# Designing a minibinder against flavoredoxin

The starting design is a 64-residue minibinder that lays two helices and its N-terminal loop against bacterial flavoredoxin. Every structure here, and every gain, loss or lack of change in binding, is estimated by computation rather than measured.

Target sequence: MPRSLDPLDSLRLLIGGPVCLITTRWRDQTDVMPAIWVTPVSRRPPLVGVAIHPSRHTHDMVRFAEEFAINIPGPDLMAHTHYFGTVSGRDVNKLELSQLPTFKASKVEAPLILHCIAWIECGLEDVLRLGDHSFFVGRVVAVQVEKEAFDETWLLENAAYRPLHYLGGDHYAVLERRLQAQLRTDAEGTIQLGESPEERERRMEEEARERERRQREGQE

Starting binder sequence: MVDLTPEEYKKHRKNFAVGQELINEEIERKGGVSKEELLEYFQTLAALILEDDMPERFKAFLNR

Here is the predicted structure of the unmutated complex.
């Protein structure tokens, strides 16, 4: 039987994407902050949104710099990610203090965190106050990925290249396995579910032969 | 900012992964660590990151 939770609990139920490390640079200062309220908001132009509480140093830094980067960590950065959430950039330069290595972004001045698995470089498009958070709208100007992590989708084959997700408190998770719906369309364009007995037999023979593999797919 | 050769990058990635696993194990063994302890682990890993004997030296540091 379902049980009721407080409406505020909806926030952790809706964590939909990986935890992100937001980096920015203004003059000679850099900052990093973990964020989980991050979402795509437009395809054309490509826009993303990040909700940041006004008390965070990153809030002010992004407004002044008018740009930022979204760094997507894998499990190797769990301890750093958690640490960055417990320390204010107002007190210390977190990247310098932790000596976490960075590299130069292609389009923005924000540093990119080495050993993340994907990077999204953004110019600041707009800022909206929504309740107790500011929603920073970023125009995506560059995207970089580790090829073992992402090719058209997250691949998830290598455990080191799985995006890190935040669950609440000090708990994290990774996506483990990619699934495929395997829908097919007949010659008339009608969608059919599942595979025919003949297609199953072919698939099993193909899988048994290992890797001489398809035609459309996207599979694998 | 770092500028690594391909060989240095491969070594850095390997040693970073090993070092982070050792840090996670130490946190679990101790039932948690302070922010100051965790920072010391990060700084020590960074100092050793390109050493050939990093895993052994980092383990010795954690066991001190």
């Amino acid at each position: 039987m379902p049980r009721s939770l407080d409406p505020l609990d909806s926030l952790r139920l809706l964590i939909g994407g990986p935890v992100c490390l937001i980096t920015t640079r203004w003059r000679d200062q850099t900052d990093v902050m973990p964020a989980i309220w991050v979402t795509p908001v437009s395809r054309r132009p490509p826009l993303v949104g990040v909700a940041i509480h006004p008390s965070r140093h990153t809030h002010d830094m992004v407004r002044f710099a008018e740009e930022f980067a979204i760094n997507i960590p894998g499990p190797d950065l769990m301890a750093h990610t958690h640490y960055f959430g417990t320390v204010s950039g107002r007190d210390v330069n977190k990247l310098e203090l932790s000596q976490l290595p960075t590299f130069k972004a292609s389009k923005v001045e924000a540093p990119l965190i080495l050993h993340c698995i994907a990077w999204i470089e953004c110019g600041l498009e707009d800022v909206l106050r929504l309740g107790d958070h500011s929603f920073f709208v970023g125009r995506v100007v560059a995207v970089q990925v580790e090829k073992e992590a992402f090719d058209e989708t997250w691949l998830l084959e290598n455990a080191a290249y799985r995006p890190l997700h935040y669950l609440g408190g000090d708990h994290y998770a990774v996506l483990e396995r990619r699934l495929q719906a395997q829908l097919r369309t007949d010659a008339e364009g009608t969608i059919q579910l599942g595979e025919s007995p003949e297609e199953r037999e072919r698939r099993m023979e193909e899988e048994a032969r290992e890797r001489e593999r398809r035609q459309r797919e996207g599979q694998e | 900012m770092v500028d690594l050769t391909p060989e240095e990058y491969k070594k850095h990635r390997k040693n970073f992964a090993v070092g982070q696993e050792l840090i996670n194990e130490e946190i679990e063994r101790k039932g948690g660590v302070s922010k100051e302890e965790l920072l010391e682990y990060f700084q020590t890993l960074a100092a050793l990151i390109l050493e050939d004997d990093m895993p052994e030296r980092f383990k010795a540091f954690l066991n001190r």

The binder's N-terminal loop runs beside target residues Pro101 to Lys104. Helix 1 sets Tyr9, His12 and Arg13 against the target loop carrying Leu114 and His115, then continues past the target's Asp76. Helix 2 covers the target's helical surface, with the binder's Phe42 resting on Ala79, His80 and Tyr83.

Each round makes substitutions in the incumbent, the best design so far. Residues discussed with numbers up to 64 are the binder's, and those with higher numbers are the target's.

## The contact faces of the two helices

What happens with Arg13Lys/Leu38Lys/Ala46Thr, which alters both helices? The variant is far less likely to bind, by the model. In the incumbent, Arg13 hydrogen-bonds to the target's His115 and Tyr161, Leu38 leans on Tyr83, and Ala46 meets Gln99. The variant cannot be placed reliably, so we can neither read its contacts nor single out a substitution.

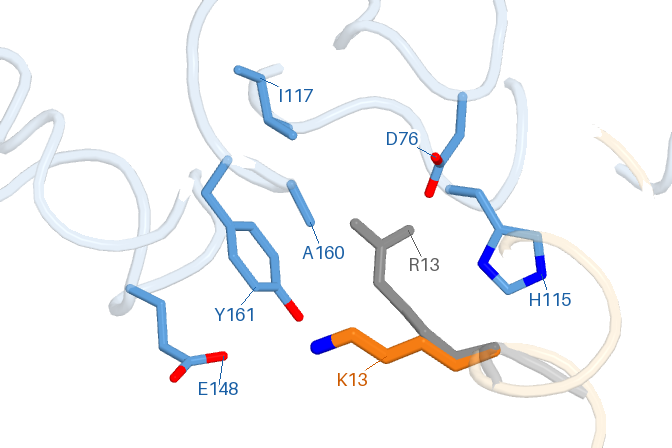
Arg13Lys, with the variant laid onto the earlier design's pose, shows the old side chain in gray, the new in orange, and target residues including His115 and Tyr161 in blue. Dashes in these pictures mark polar contacts in a single prediction; the text follows the consensus of the predictions, so the two can differ.

How does Phe16His fare in helix 1? It is predicted to improve binding and is carried forward. Phenylalanine lies against the target's Asp76, Leu77, His80, Leu100 and His115. Histidine keeps only Asp76 and His115 as neighbours but adds a hydrogen bond to the Asp76 backbone. A ring that can satisfy a backbone polar group may suit this spot better than broad hydrophobic coverage.

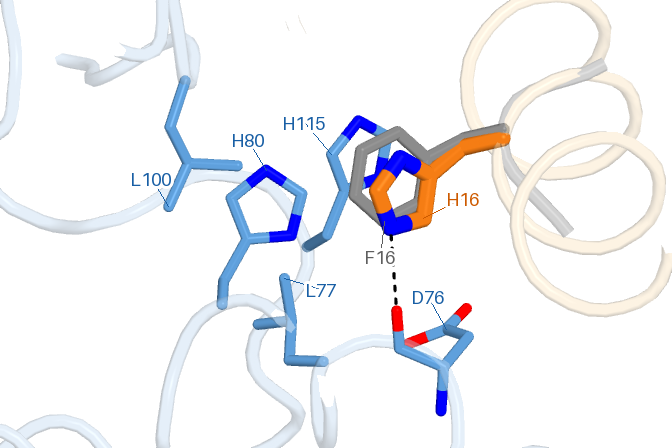
Phe16His is shown among target residues Asp76, Leu77, His80, Leu100 and His115.

What about Leu38Asp in helix 2? This variant underperforms in silico. Leucine rests against the target's Tyr83, whereas aspartate only grazes it, and the binder's Gln20 loses its hydrogen bond to His80. A short, charged side chain is probably a poor partner for that aromatic ring.

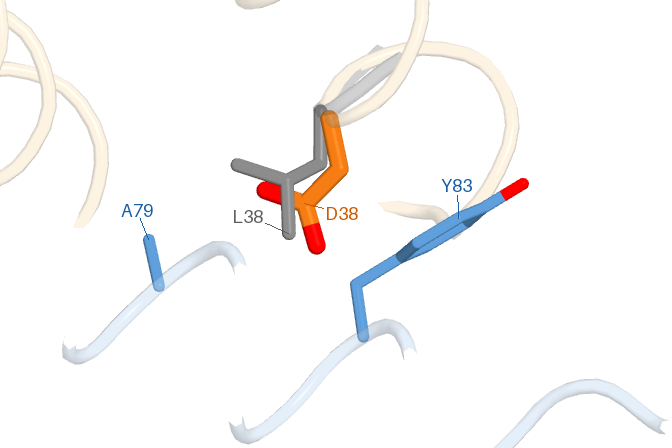
Leu38Asp is shown beside target residues Ala79 and Tyr83.

Which way does Lys35Phe go, one turn earlier? We should expect a weaker binder. Lysine touches the target's Thr86 and hydrogen-bonds to its backbone. Phenylalanine reaches both Thr86 and Val87 but cannot make that bond. Although Phe42 gains contact with Ser98, Leu38 loses Tyr83, so the new packing apparently fails to repay what is given up.

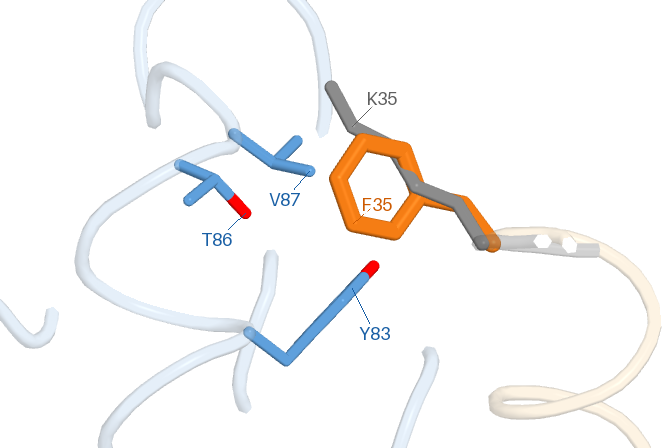
Lys35Phe is shown with target residues Tyr83, Thr86 and Val87.

## Along helix 1

What follows from Ala17Arg/Asn24Tyr? The pair outperforms the incumbent in silico and replaces it. Position 17 remains at the margin, near the target's Asp76. Asn24 only brushes Met78 and Ala79, while tyrosine settles against Met78 and hydrogen-bonds to the backbones of Pro75 and Met78. Elsewhere, Arg13's packing against Tyr161 and Gln20's bond to His80 disappear. Tyrosine's new contacts offer a plausible explanation, but this round does not separate the two substitutions.

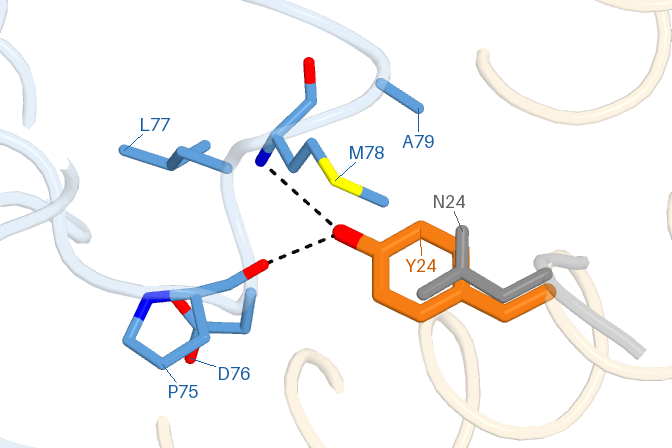
Asn24Tyr is shown along the target stretch from Pro75 to Ala79.

And His12Asn, which trades one polar side chain for another? It is predicted to impair binding severely. Both residues hydrogen-bond to the target's His115, but asparagine lacks the ring's contacts with Pro101 and Leu114. Tyr24 also loses its bonds to the target backbone, though Arg13 gains contacts with Tyr161. The ring's bulk seems to matter beyond its hydrogen bond.

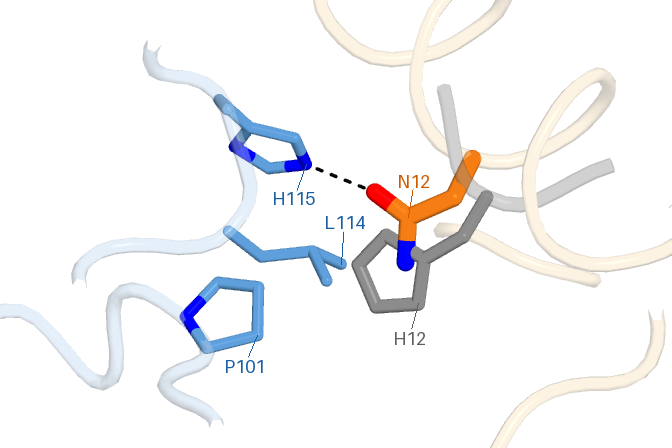
His12Asn is shown with target residues Pro101, Leu114 and His115.

What does Tyr9Arg do? By the model, it makes binding far less likely. Tyrosine lies against the target's Leu114 and Glu146 and hydrogen-bonds to the latter. Arginine replaces this with a salt bridge to Glu146, while His12 and Arg13 lose contacts with Leu114. Even with another new salt bridge, from Arg17 to Asp76, charge pairing appears to be a poor exchange for aromatic packing here.

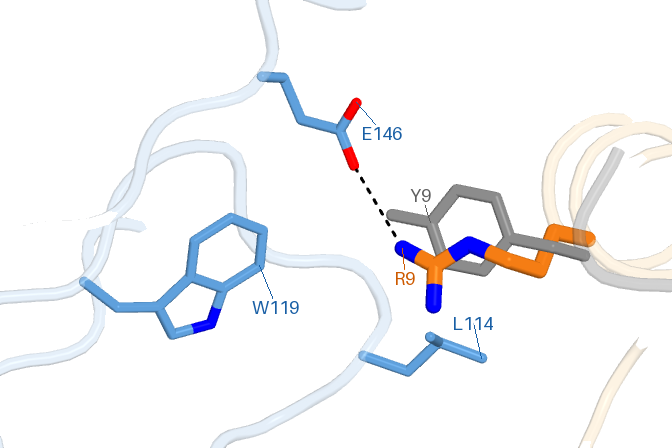
Tyr9Arg is shown near target residues Leu114, Trp119 and Glu146.

## The binder's loops and helices together

Where does Met1Gln/Gln20Met/Asp53Asn leave us? The result is expected to be a stronger binder and becomes the incumbent. In the N-terminal loop, Gln1 keeps the target's Phe103 and Lys104 but lets go of Pro111. In helix 1, Met20 retains Asp76 and adds His80, whose ring may suit a flexible, nonpolar side chain. Loop position 53 has no lasting contact before or after. Tyr24 and Leu38 both pick up Ala79, suggesting a closer fit, for which the credit belongs to the whole set.

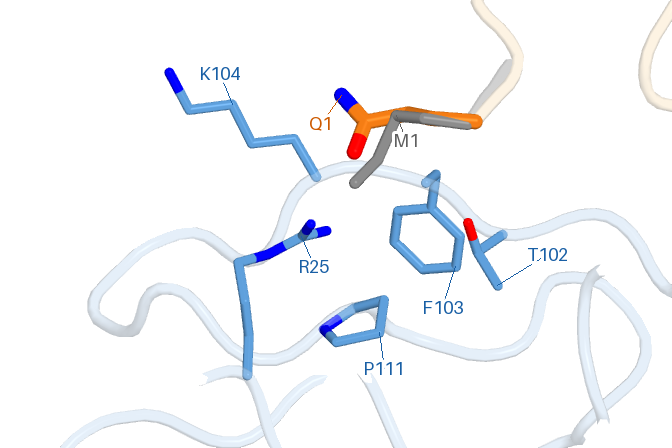
Met1Gln is shown with target residues including Phe103, Lys104 and Pro111.

What would you expect from Leu4Tyr/Ala46Trp, in the N-terminal loop and helix 2? It underperforms by a wide margin in silico. Tyr4 makes fuller contact with the target's Leu114 than leucine does, and Trp46 adds Pro101 to alanine's contact with Gln99. However, His16 loses its bond to the Asp76 backbone. The added bulk may shift the binder, though the contacts do not fully explain so large a drop.

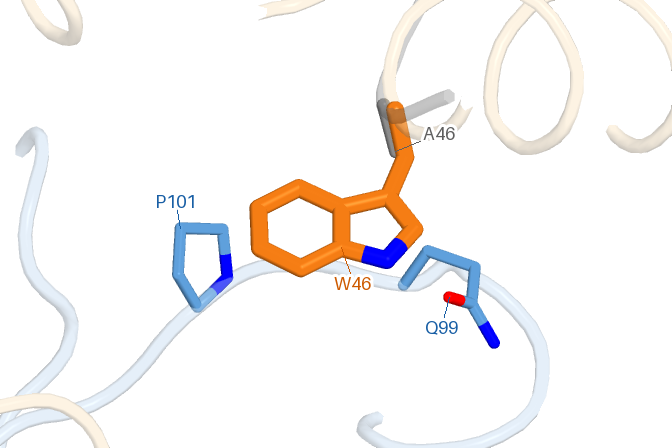
Ala46Trp is shown beside target residues Gln99 and Pro101.

How about Tyr24Trp/Leu39Trp, a tryptophan on each helix? Predicted binding is greatly impaired. The incumbent's Tyr24 bonds to the target backbone at Pro75, Met78 and Ala79, and Leu39 meets Leu97. Tryptophan lacks tyrosine's hydroxyl and could crowd either site, but no trustworthy placement emerges to check that idea.

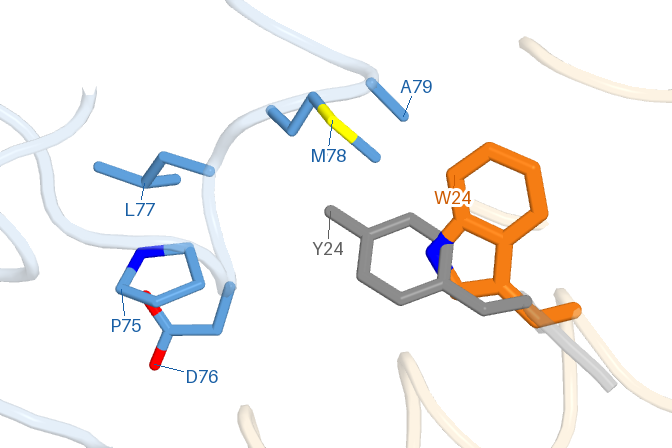
Tyr24Trp is shown with target residues Pro75 through Ala79.

What comes of Arg13Tyr/Ala46Ile, again spanning both helices? A much weaker binder is expected. Arg13 now bonds to the target backbone at Leu114, His115 and Cys116 and forms a salt bridge with Glu146. Tyrosine preserves the His115 and Cys116 bonds but loses the Leu114 bond and the charge pair. Ile46 reaches Pro101 as well as Gln99, and His16 parts from Asp76. That echoes the Trp46 variant, although neither round isolates position 46.

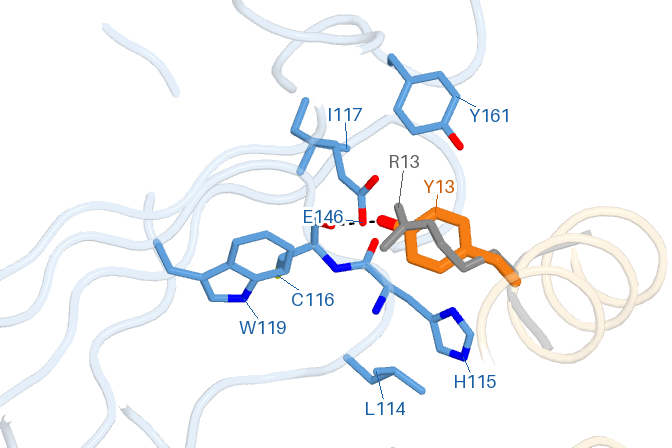
Arg13Tyr is shown with target residues including Leu114, His115, Cys116 and Glu146.

What is the effect of Arg17Gln/Tyr24Phe/Leu39His? The model makes this variant far less likely to bind. It alters the helix residues touching the target's Ala160 and Leu97, at positions 17 and 39 respectively, and strips the hydroxyl from Tyr24. Lost hydrogen bonding is a reasonable suspicion, but the variant's position on the target is too uncertain to confirm it.

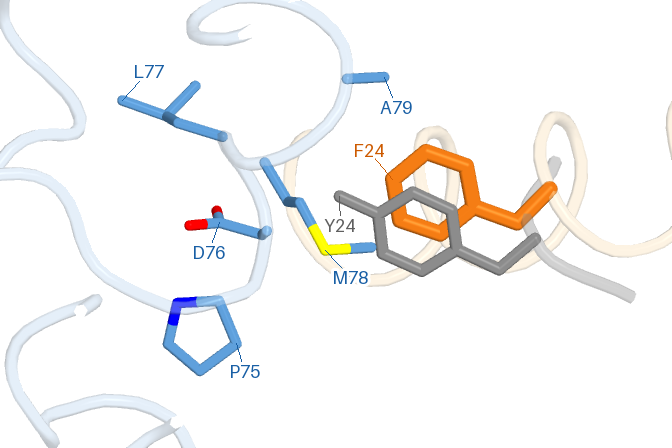
Tyr24Phe is shown beside target residues Pro75 through Ala79.

## Around the target's Leu97 to Thr102 stretch

What does Leu39Thr do by itself in helix 2? It is predicted to impair binding. Threonine still touches the target's Leu97 and adds a hydrogen bond to Tyr83. The contacts alone do not explain the decline, though leucine's larger nonpolar surface may cover Leu97 better.

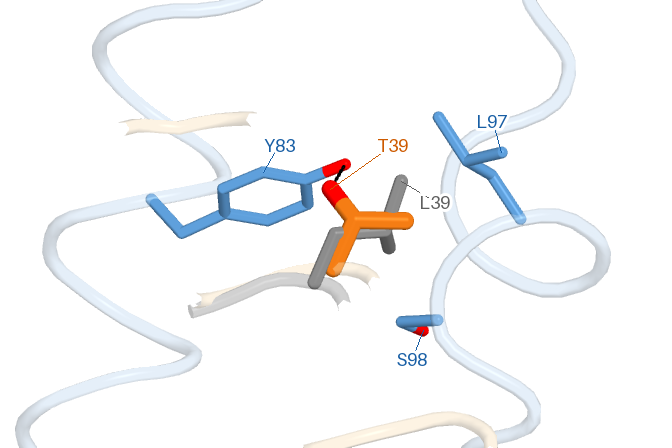
Leu39Thr is shown with target residues Tyr83, Leu97 and Ser98.

And Val2Glu, in the N-terminal loop? It yields what is expected to be a weaker binder. Valine sits against the target's Pro101 while its backbone hydrogen-bonds to that of Thr102. Glutamate holds neither contact steadily, which suggests that the hydrophobic side chain helps keep the backbones paired.

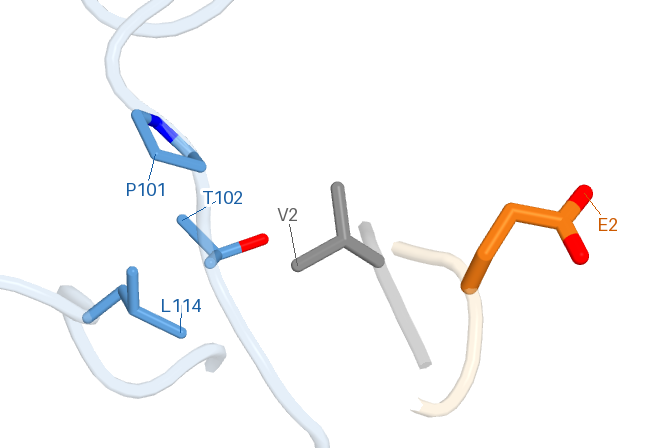
Val2Glu is shown near target residues Pro101, Thr102 and Leu114.

How does His16Tyr/Lys35Thr/Gln43Phe compare, with changes on both helices? In silico, it underperforms the incumbent. The original residues hydrogen-bond to the target backbone at Asp76, Thr86 and Leu97, respectively. Tyr16 bonds to His80 instead, Thr35 touches Tyr83, and Phe43 meets Gln99. Leu38 also loses Tyr83, and Leu39 loses Leu97. Both the lost backbone bonds and the disturbed packing may contribute.

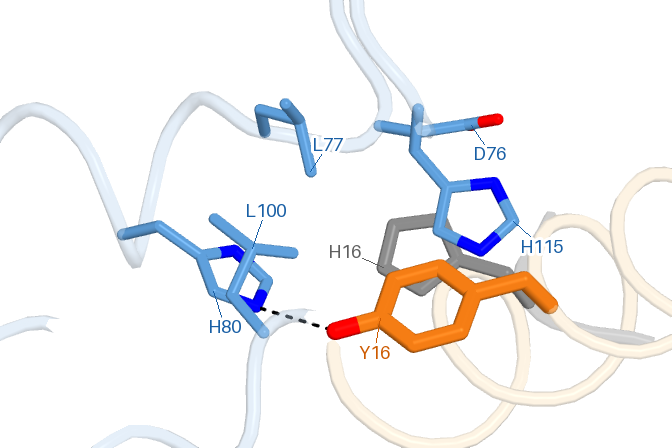
His16Tyr is shown among target residues Asp76, Leu77, His80, Leu100 and His115.

## The whole interface

The best design carries Met1Gln/Phe16His/Ala17Arg/Gln20Met/Asn24Tyr/Asp53Asn. It far outperforms the starting design in silico, and its interface is predicted with confidence.

Final binder sequence: QVDLTPEEYKKHRKNHRVGMELIYEEIERKGGVSKEELLEYFQTLAALILEDNMPERFKAFLNR

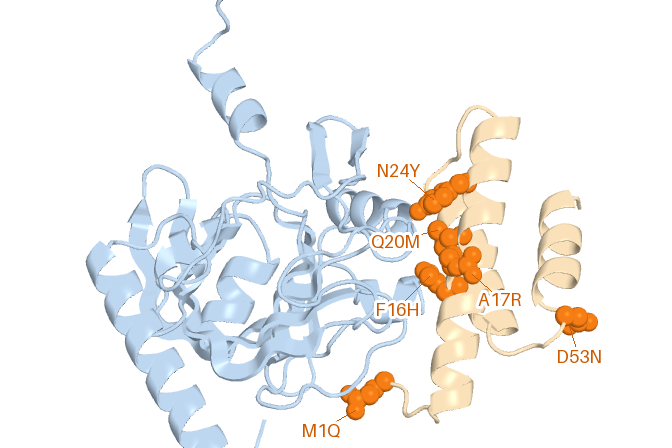
The final complex shows the target in pale blue and the binder in pale orange, with side chains that differ from the start as orange spheres.

What, then, does flavoredoxin want from a binder? The predictions favor side chains that hydrogen-bond to its exposed backbone: Arg13 at Leu114 to Cys116, His16 at Asp76, Tyr24 around Met78, Lys35 at Thr86 and Gln43 at Leu97. Of these, only positions 16 and 35 are tested alone.

They also favor rings at binder positions 9 and 12, and nonpolar side chains at 2, 38 and 39, facing the target's Pro101, Tyr83 and Leu97. Met20 and the unvaried Phe42 complete the modelled packing around the target's His80. Alanine is the cautious choice at position 46, although larger residues appear there only in combinations.

The predictions argue against acids at binder positions 2 and 38, against trading the ring at 9 for a salt bridge, and against extra bulk that costs a hydrogen bond to the target's backbone.